User: The target is an S1C family serine protease from Micromonospora maritima, possibly just one domain, and the binder is a nanobody.

Target sequence: MAWTDRRRRPVHALRSAATAIRVVPAATGTIDSFSAGVGGVSSSVVTVTADGADGSALGSGIVLDTDGLILTNAHVVAAGSRFSVRLADGRTASATLVGSDAAADIALLRAGDLAGLTPAVLGSDATLRVGDAVLAFGSPLGLAGTVTSGIVSALDRPVDDMTGLIQTDAAINHGNSGGALVDTAGRVVGINVAIATTGQDEGSIGLGFAIPVDTVRAVVTRLTRGEEPA

Starting nanobody: QVQLQESGGGLVQAGGSLRLSCAASGRTSSIVLMAWFRQTPGKEREFVAAIDPVLGNTLYADSVKGRLTISRGNAKNTVSLQMNVLKPDDTAVYYCAANTLRGGRSKEYWGQGTQVTVSS

Structure prediction before any mutation:
């Protein structure tokens, strides 16, 4: 855990993920084996705001294409009817709902009037193995996010109605929930879902979860064809 | 929608042992973590131990490492805390807690607590 940072509530995480990644000789599957390509991941992770009559919510999202398709959580968009996106470089735009799948907790927004977007590079969770090195990226509040490191602890974990979750011991906390879990090449393999014992991050049990990227692909394909969620 | 019930507390001499149990009911398929916390009067609750009830991974506070053991119980949806070599400083109300994950949202649930008293 890089920061306890005893600061639970916080504030913006201020570190650029691209420049924070060290390249040193390392054992297999450690952070030292990450490629320079992981340095660009923060540019593809955004903050999503949903506003409505019943209040507002803040979440993270991932840029999926150059035309402003943004992946986020269904529970974030359910909090409101007006949406906006903030990029890592501080730019903002309004967005409209393309579709959502509440069972998968995945929604798509289209952000308008943004140029020079950096889409995330999606990998596949089908090639993951327990023990593989991963990084968890977040963009809380629209600035440079928190990056934490760990391994895949388990695959295909069912939890209640959610299927096939990836479990990791990378610290997943409020700051990187809804962001990207990436492999050593900087490819997104999952979407982070935070778990906290009583709301505390101290002494992580290695109990972070991510929605598998192949689940995300299937939902994105369905939602962009105009099909209803299953 | 999860309910937790602790049992097994009581009075014990220093150096002795107790076994606490916590049974979960309700929507237990959503539980991703079960834990024990303890609280002495006038202090904040402190973490003792946690377990992933599916995979069995555990985590312990440094103050209890080696003396207290969290494990899955024999009954479904039950966890236990085996407490050995007890010290007067272990005197507290012990609470069972669970974290759930549902629809991407985490929630926590607490039991009512069970008193452990360690006499010197």
């Amino acid at each position: 855990m890089a920061w306890t940072d005893r600061r639970r509530r916080p504030v913006h995480a201020l570190r650029s993920a691209a420049t924070a990644i060290r390249v040193v000789p390392a054992a297999t599957g450690t952070i030292d084996s990450f490629s320079a390509g992981v340095g660009g991941v923060s540019s593809s992770v955004v903050t999503v705001t949903a506003d409505g009559a019943d209040g507002s919510a803040l979440g993270s999202g991932i840029v999926l294409d150059t035309d402003g398709l943004i992946l986020t959580n269904a529970h974030v968009v359910a909090a409101g009817s007006r949406f906006s996106v903030r990029l890592a470089d501080g730019r903002t735009a309004s967005a409209t709902l393309v579709g959502s799948d509440a069972a998968a907790d995945i929604a798509l927004l289209r952000a308008g009037d943004l140029a020079g977007l950096t889409p995330a590079v999606l990998g596949s969770d089908a090639t993951l193995r327990v023990g593989d090195a991963v990084l968890a990226f977040g963009s809380p509040l629209g600035l440079a996010g928190t990056v934490t490191s760990g391994i895949v602890s388990a695959l295909d974990r069912p939890v209640d109605d959610m299927t096939g979750l990836i479990q990791t011991d990378a610290a997943i906390n409020h700051g990187n929930s809804g962001g990207a879990l990436v492999d050593t090449a900087g490819r997104v393999v999952g979407i982070n879902v935070a778990i906290a014992t009583t709301g505390q991050d101290e002494g992580s049990i290695g109990l972070g979860f991510a929605i598998p990227v192949d689940t995300v692909r299937a939902v994105v394909t369905r939602l962009t064809r105009g099909e209803e969620p299953a | 929608q999860v309910q937790l019930q602790e049992s097994g507390g009581g009075l014990v001499q220093a150096g002795g042992s107790l076994r606490l149990s916590c049974a979960a009911s309700g929507r237990t398929s959503s539980i991703v973590l079960m834990a024990w916390f303890r609280q002495t009067p006038g202090k904040e609750r402190e973490f003792v131990a946690a377990i992933d009830p599916v995979l069995g991974n555990t985590l312990y506070a440094d103050s209890v490492k080696g003396r207290l053991t969290i494990s899955r119980g024999n009954a479904k949806n039950t966890v236990s805390l085996q407490m050995n070599v007890l010290k007067p400083d272990d005197t507290a109300v012990y609470y069972c807690a669970a974290n759930t994950l549902r629809g991407g949202r985490s929630k926590e649930y607490w039991g009512q607590g069970t008193q452990v008293t360690v006499s010197s």

Where does it sit?

Model: Mainly on the target's strands and loops at Ser153–Met162 and Val193–Phe209, and beside its His75. Numbering is sequential along each chain, not an antibody scheme. Every structure and binding effect here comes from a computer prediction, not a measurement.

User: Take these nanobody changes: glutamine in place of Leu33 in CDR1, valine for Leu59 in CDR2 and isoleucine for Arg105 in CDR3. Both leucines touch the target's Ile205, Leu33 also meets Leu207, and Arg105 rests on His75.

Model: The trio outperforms the start in silico and becomes the working design. Gln33 and Val59 keep the Ile205 contact, and Ile105 keeps His75. With no added contacts, the gain is unexplained.

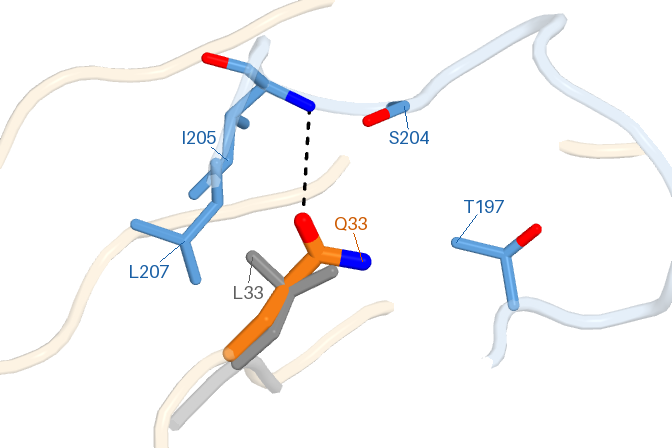
Glutamine replacing Leu33 near target Ile205 and Leu207, with the old side chain gray, the new orange and the target blue. Here and below, any dashes link polar atoms that lie close in one sampled model; the text follows the consensus of the predictions, so the two can differ.

User: What about glutamine in place of Ser30 in CDR1 and aspartate for Leu55 in CDR2? They lie against the target's Asp160 and Ala154, respectively.

Model: The calculation strongly disfavors them, finding no reliable binding arrangement. Putting a charge against nonpolar Ala154 may be costly, though either change could be responsible.

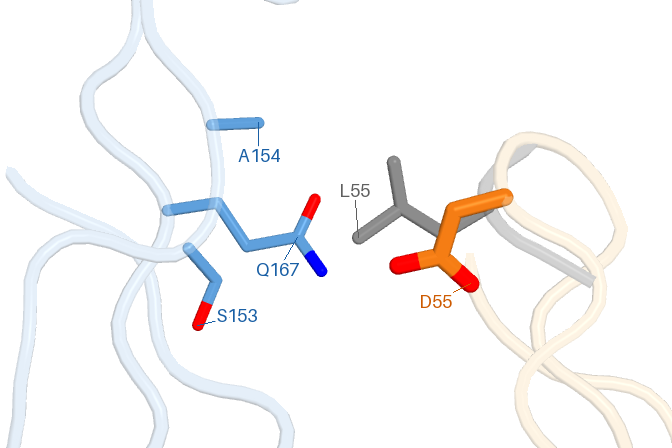
Aspartate replacing Leu55, overlaid on the earlier pose near target Ser153 and Ala154.

User: In CDR3, serine in place of Gly103 and threonine for Glu108? Gly103 grazes the target's Ala102, Asp105 and Met162; Glu108 hydrogen-bonds to Thr198's backbone.

Model: This step is predicted to improve binding, and both changes carry forward. Ser103 hydrogen-bonds to Asp161 through backbone and side chain, while Thr108 simply rests on Thr198. The new bonds may outweigh the lost one.

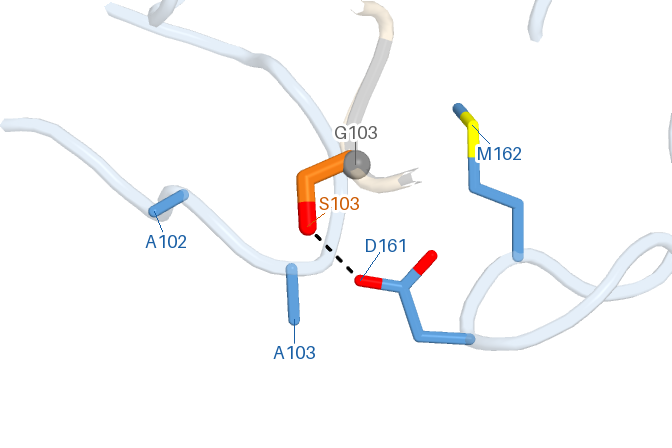
Serine replacing Gly103 near target Asp161 and Met162.

User: Arginine in place of Asp52, the CDR2 residue salt-bridged to the target's Arg157?

Model: It underperforms badly in silico, with no dependable pose. An attractive charge pair probably becomes a repulsive one.

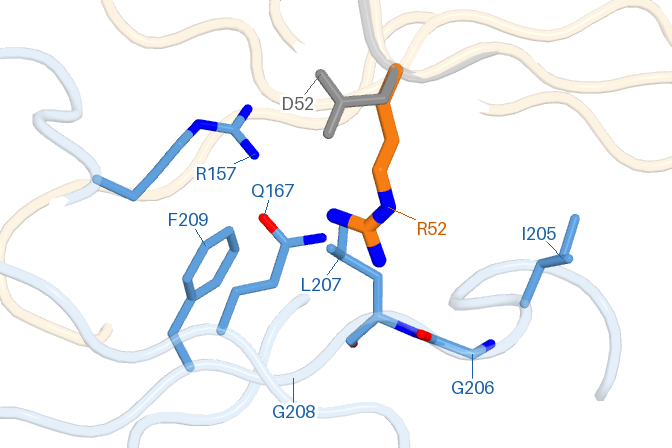
Arginine replacing Asp52, overlaid on the earlier pose near target Arg157 and Gln167.

User: In CDR3, proline in place of Asn99 and isoleucine for Arg102? Asn99 brushes the target's Ile195, Ala196 and Thr198; Arg102 forms a salt bridge with Asp160.

Model: The pair is favored by the calculation and joins the working design. Pro99 settles against Thr198, and Ile102 still touches Asp160, so that salt bridge seems dispensable. Proline may stiffen the loop, but its contribution isn't isolated.

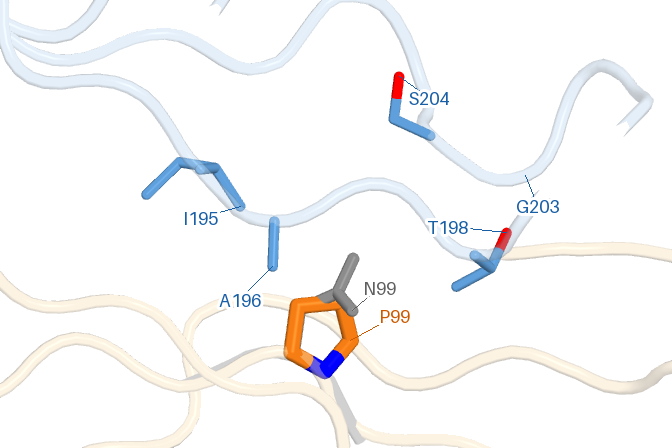
Proline replacing Asn99 near target Ile195, Ala196 and Thr198.

User: Methionine in place of Pro53 in CDR2, which only skims the target's Arg157?

Model: Predicted binding is severely impaired, and no convincing complex emerges. So light a contact explains little; proline may instead shape the loop that presents Asp52.

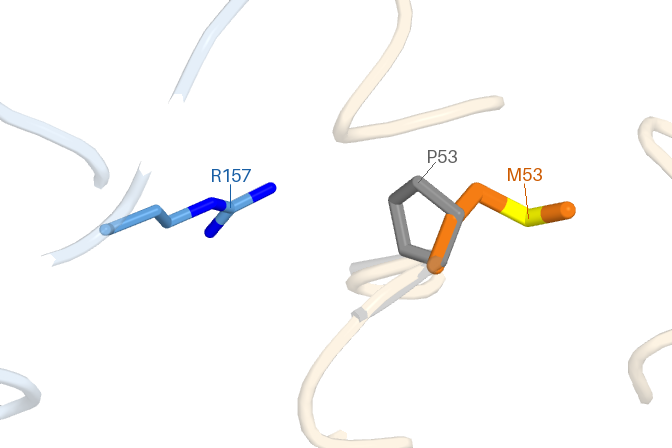
Methionine replacing Pro53, overlaid on the earlier pose near target Arg157.

User: Glutamate in place of both Asp52 and CDR3's Gly104? Asp52 bonds to the target's Arg157 and Gln167, and Gly104's backbone hydrogen-bonds to His75.

Model: They are heavily disfavored by the calculation, leaving the pose uncertain. Glu52 keeps the charge but may be too long, or Glu104 may crowd the target near its acidic Asp105.

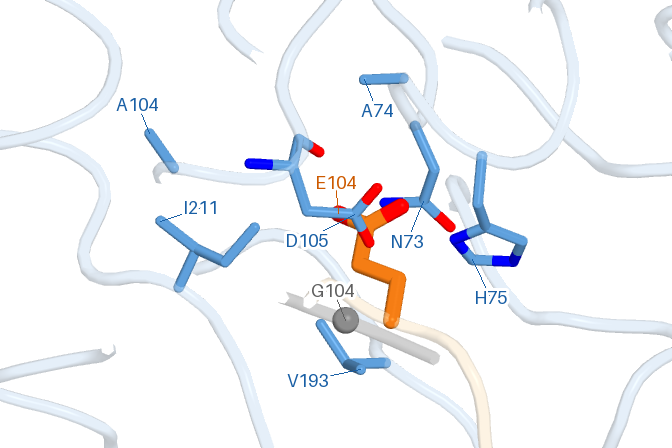
Glutamate replacing Gly104, overlaid on the earlier pose near target His75 and Asp105.

User: In CDR1, lysine in place of Ser29, phenylalanine for Ser30 and threonine for Ala35? Ser29 hydrogen-bonds to the target's Asp160, Ser30 leans on it, and Ala35 has no lasting contact.

Model: The set falls far behind in silico, without a trustworthy pose. Bulkier side chains may disrupt the close fit around Asp160, although Thr35 could also matter.

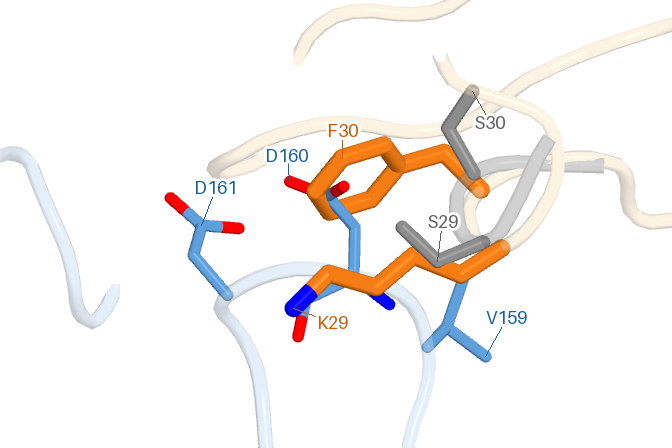
Lysine and phenylalanine replacing Ser29 and Ser30, overlaid on the earlier pose near target Asp160.

User: Arginine in place of Asn57, a CDR2 residue with no consistent target contact?

Model: Predicted binding is essentially unchanged, so the working design stays. Arg57 only grazes the target's Ile205 and Gly206, suggesting a peripheral position, and the nanobody's Ile102 slips off Asp160.

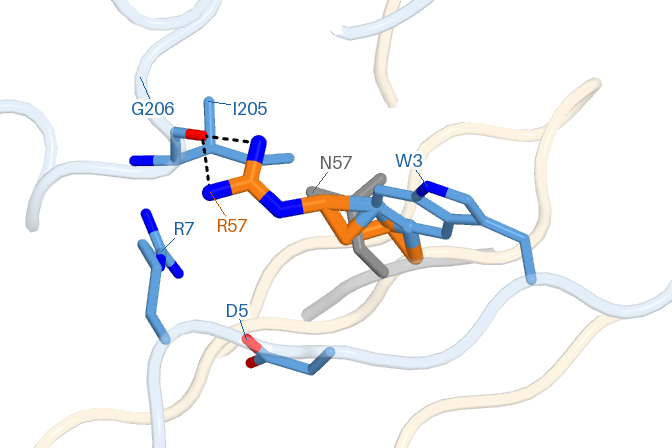
Arginine replacing Asn57 near target Ile205 and Gly206.

User: Lysine in place of Arg27 in CDR1, with asparagine for Ser30? Both touch the target's Asp160, Arg27 through a salt bridge.

Model: This is predicted to impair binding greatly. Asn30 keeps its contact, but Lys27 hardly reaches Asp160. The nanobody's Val32 loses Leu207, and its Leu101 loses Met162 and Ile195. New backbone hydrogen bonds from CDR3 apparently cannot offset the lost bridge and packing.

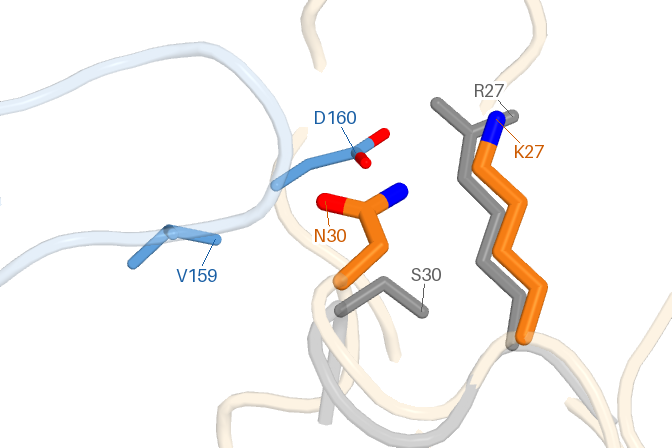
Lysine and asparagine replacing Arg27 and Ser30 near target Val159 and Asp160.

User: Phenylalanine in place of Ser29, the Asp160 partner, and leucine back for Gln33, now only lightly touching the target's Ser204, Ile205 and Leu207?

Model: The calculation disfavors this sharply and settles on no clear pose. Leucine was accommodated in the starting design, so suspicion falls on Phe29, which lacks serine's hydrogen-bonding hydroxyl.

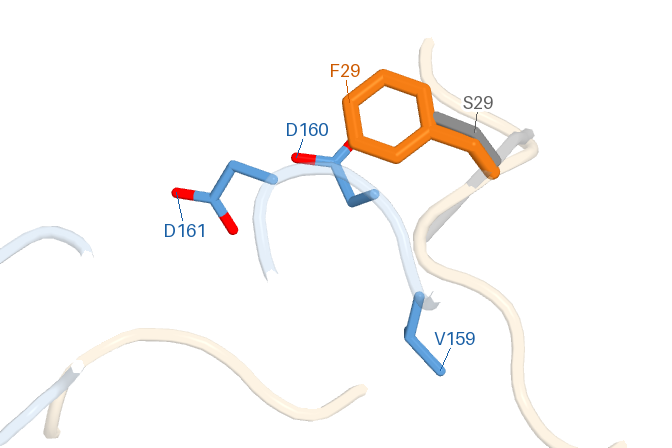
Phenylalanine replacing Ser29, overlaid on the earlier pose near target Asp160 and Asp161.

User: Serine in place of Val54 in CDR2 and asparagine for Ser103? Val54 rests on the target's Arg157, and Ser103 bonds to Asp161.

Model: The pair underperforms in silico. Ser54 scarcely meets Arg157, and Asn103 trades the Asp161 bonds for contact with the target's Ala102 and Ala103. The nanobody's Asp52 also loses Gln167. These losses seem to outweigh a salt bridge its Arg27 gains with Asp161.

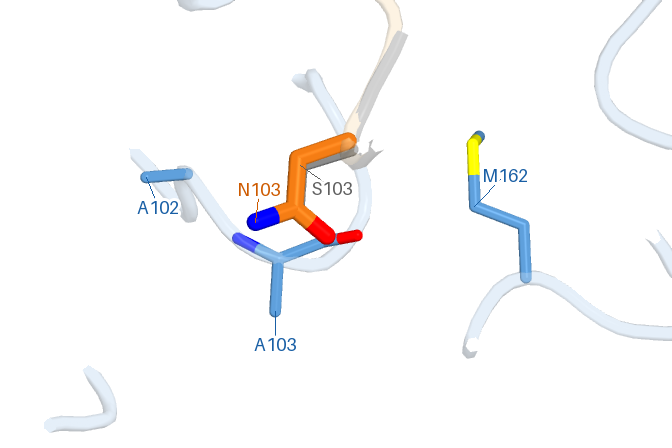
Asparagine replacing Ser103 near target Ala102 and Ala103, with the old binder overlaid on the new pose.

User: In CDR3, leucine in place of Gly104 and lysine for Ser106? Gly104 bonds to the target's His75; Ser106 touches Ile195 and hydrogen-bonds to Ala196's backbone.

Model: Predicted binding suffers greatly. Leu104 reaches the target's Met162, Leu165 and Val193, and Lys106 bonds to Ser204 and Leu207. But the nanobody shifts, losing contacts made by its Val32, Phe37 and Asp52. The larger side chains probably push it out of place.

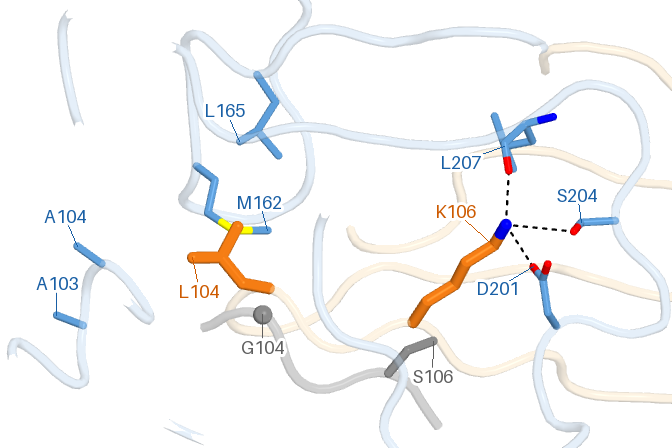
Leucine and lysine replacing Gly104 and Ser106 near target Met162, Leu165, Ser204 and Leu207.

User: Aspartate in place of Ser30 and leucine for Ile102, both lying against the target's Asp160?

Model: They underperform by a wide margin in silico, and no credible pose appears. Repulsion between Asp30 and Asp160 is plausible, though leucine's different branching may contribute.

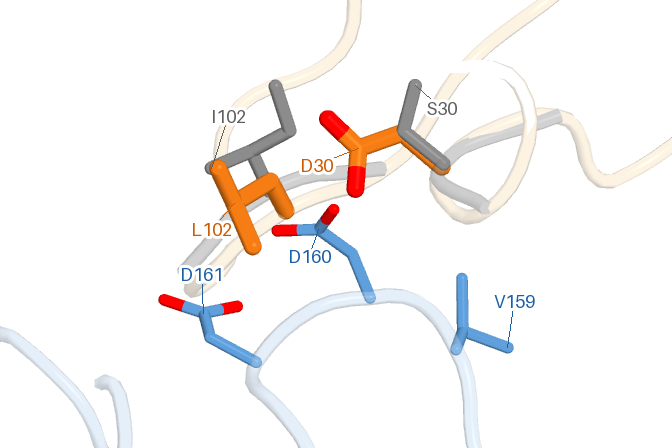
Aspartate and leucine replacing Ser30 and Ile102, overlaid on the earlier pose near target Asp160.

User: Isoleucine in place of Pro53, which skims the target's Arg157, and threonine for Asn57, which has no regular partner?

Model: The step is strongly disfavored by the calculation, with no well-defined complex. Since position 57 tolerated arginine and position 53 did not tolerate methionine, losing proline is the likelier cause.

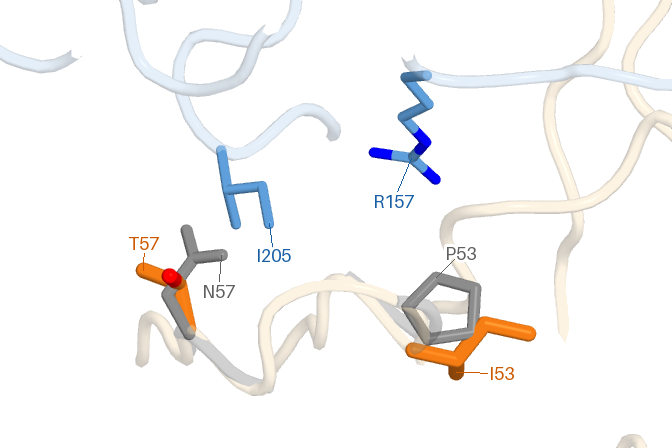
Isoleucine and threonine replacing Pro53 and Asn57, overlaid on the earlier pose near target Arg157 and Ile205.

User: Tyrosine in place of Val54, which rests on the target's Arg157?

Model: It is predicted to improve binding and is kept. Tyr54 covers both Arg157 and Pro158, although the nanobody's Leu101 loses Phe209. An aromatic ring likely suits arginine's flat, charged end and the neighboring proline.

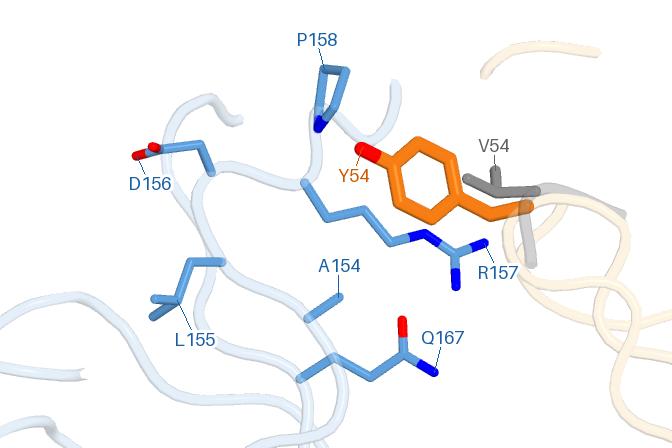
Tyrosine replacing Val54 near target Arg157 and Pro158.

User: Which design is best overall?

Model: That one, with Gln33, Tyr54, Val59, Pro99, Ile102, Ser103, Ile105 and Thr108. It far outperforms the start in silico, with a confidently modelled interface.

Final nanobody: QVQLQESGGGLVQAGGSLRLSCAASGRTSSIVQMAWFRQTPGKEREFVAAIDPYLGNTVYADSVKGRLTISRGNAKNTVSLQMNVLKPDDTAVYYCAAPTLISGISKTYWGQGTQVTVSS

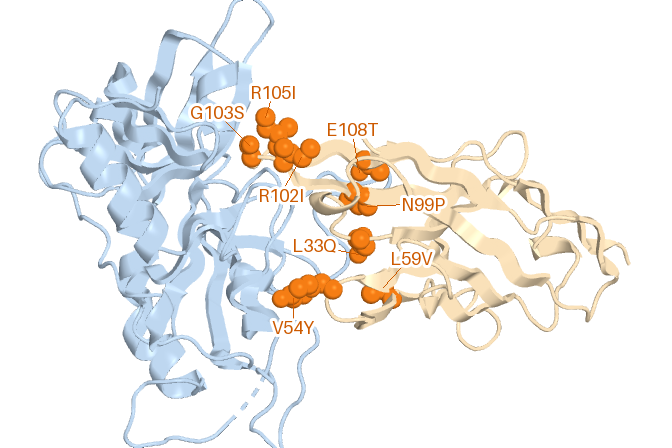
The final complex, target pale blue and nanobody pale orange, with changed side chains as orange spheres.

User: What does this target want from a binder?

Model: The predictions favor aspartate at nanobody position 52 and tyrosine at 54 against the target's Arg157, with proline between them. The acidic Asp160–Asp161 loop is met by the nanobody's Arg27 and serines at 29, 30 and 103.

Nonpolar Val32 and Leu101 on the nanobody cover the target's patch around Val159 and Ile195. Its Leu55 meets Ala154, Val59 meets Ile205, Ile105 meets His75, and framework Phe37 and Trp110 flank Thr198.

The predictions argue against a positive charge at nanobody position 52 and against replacing Pro53. They also discourage acid at 30 or 55 and bulk at 29, 30, 104 or 106, though those changes only ever appear alongside others.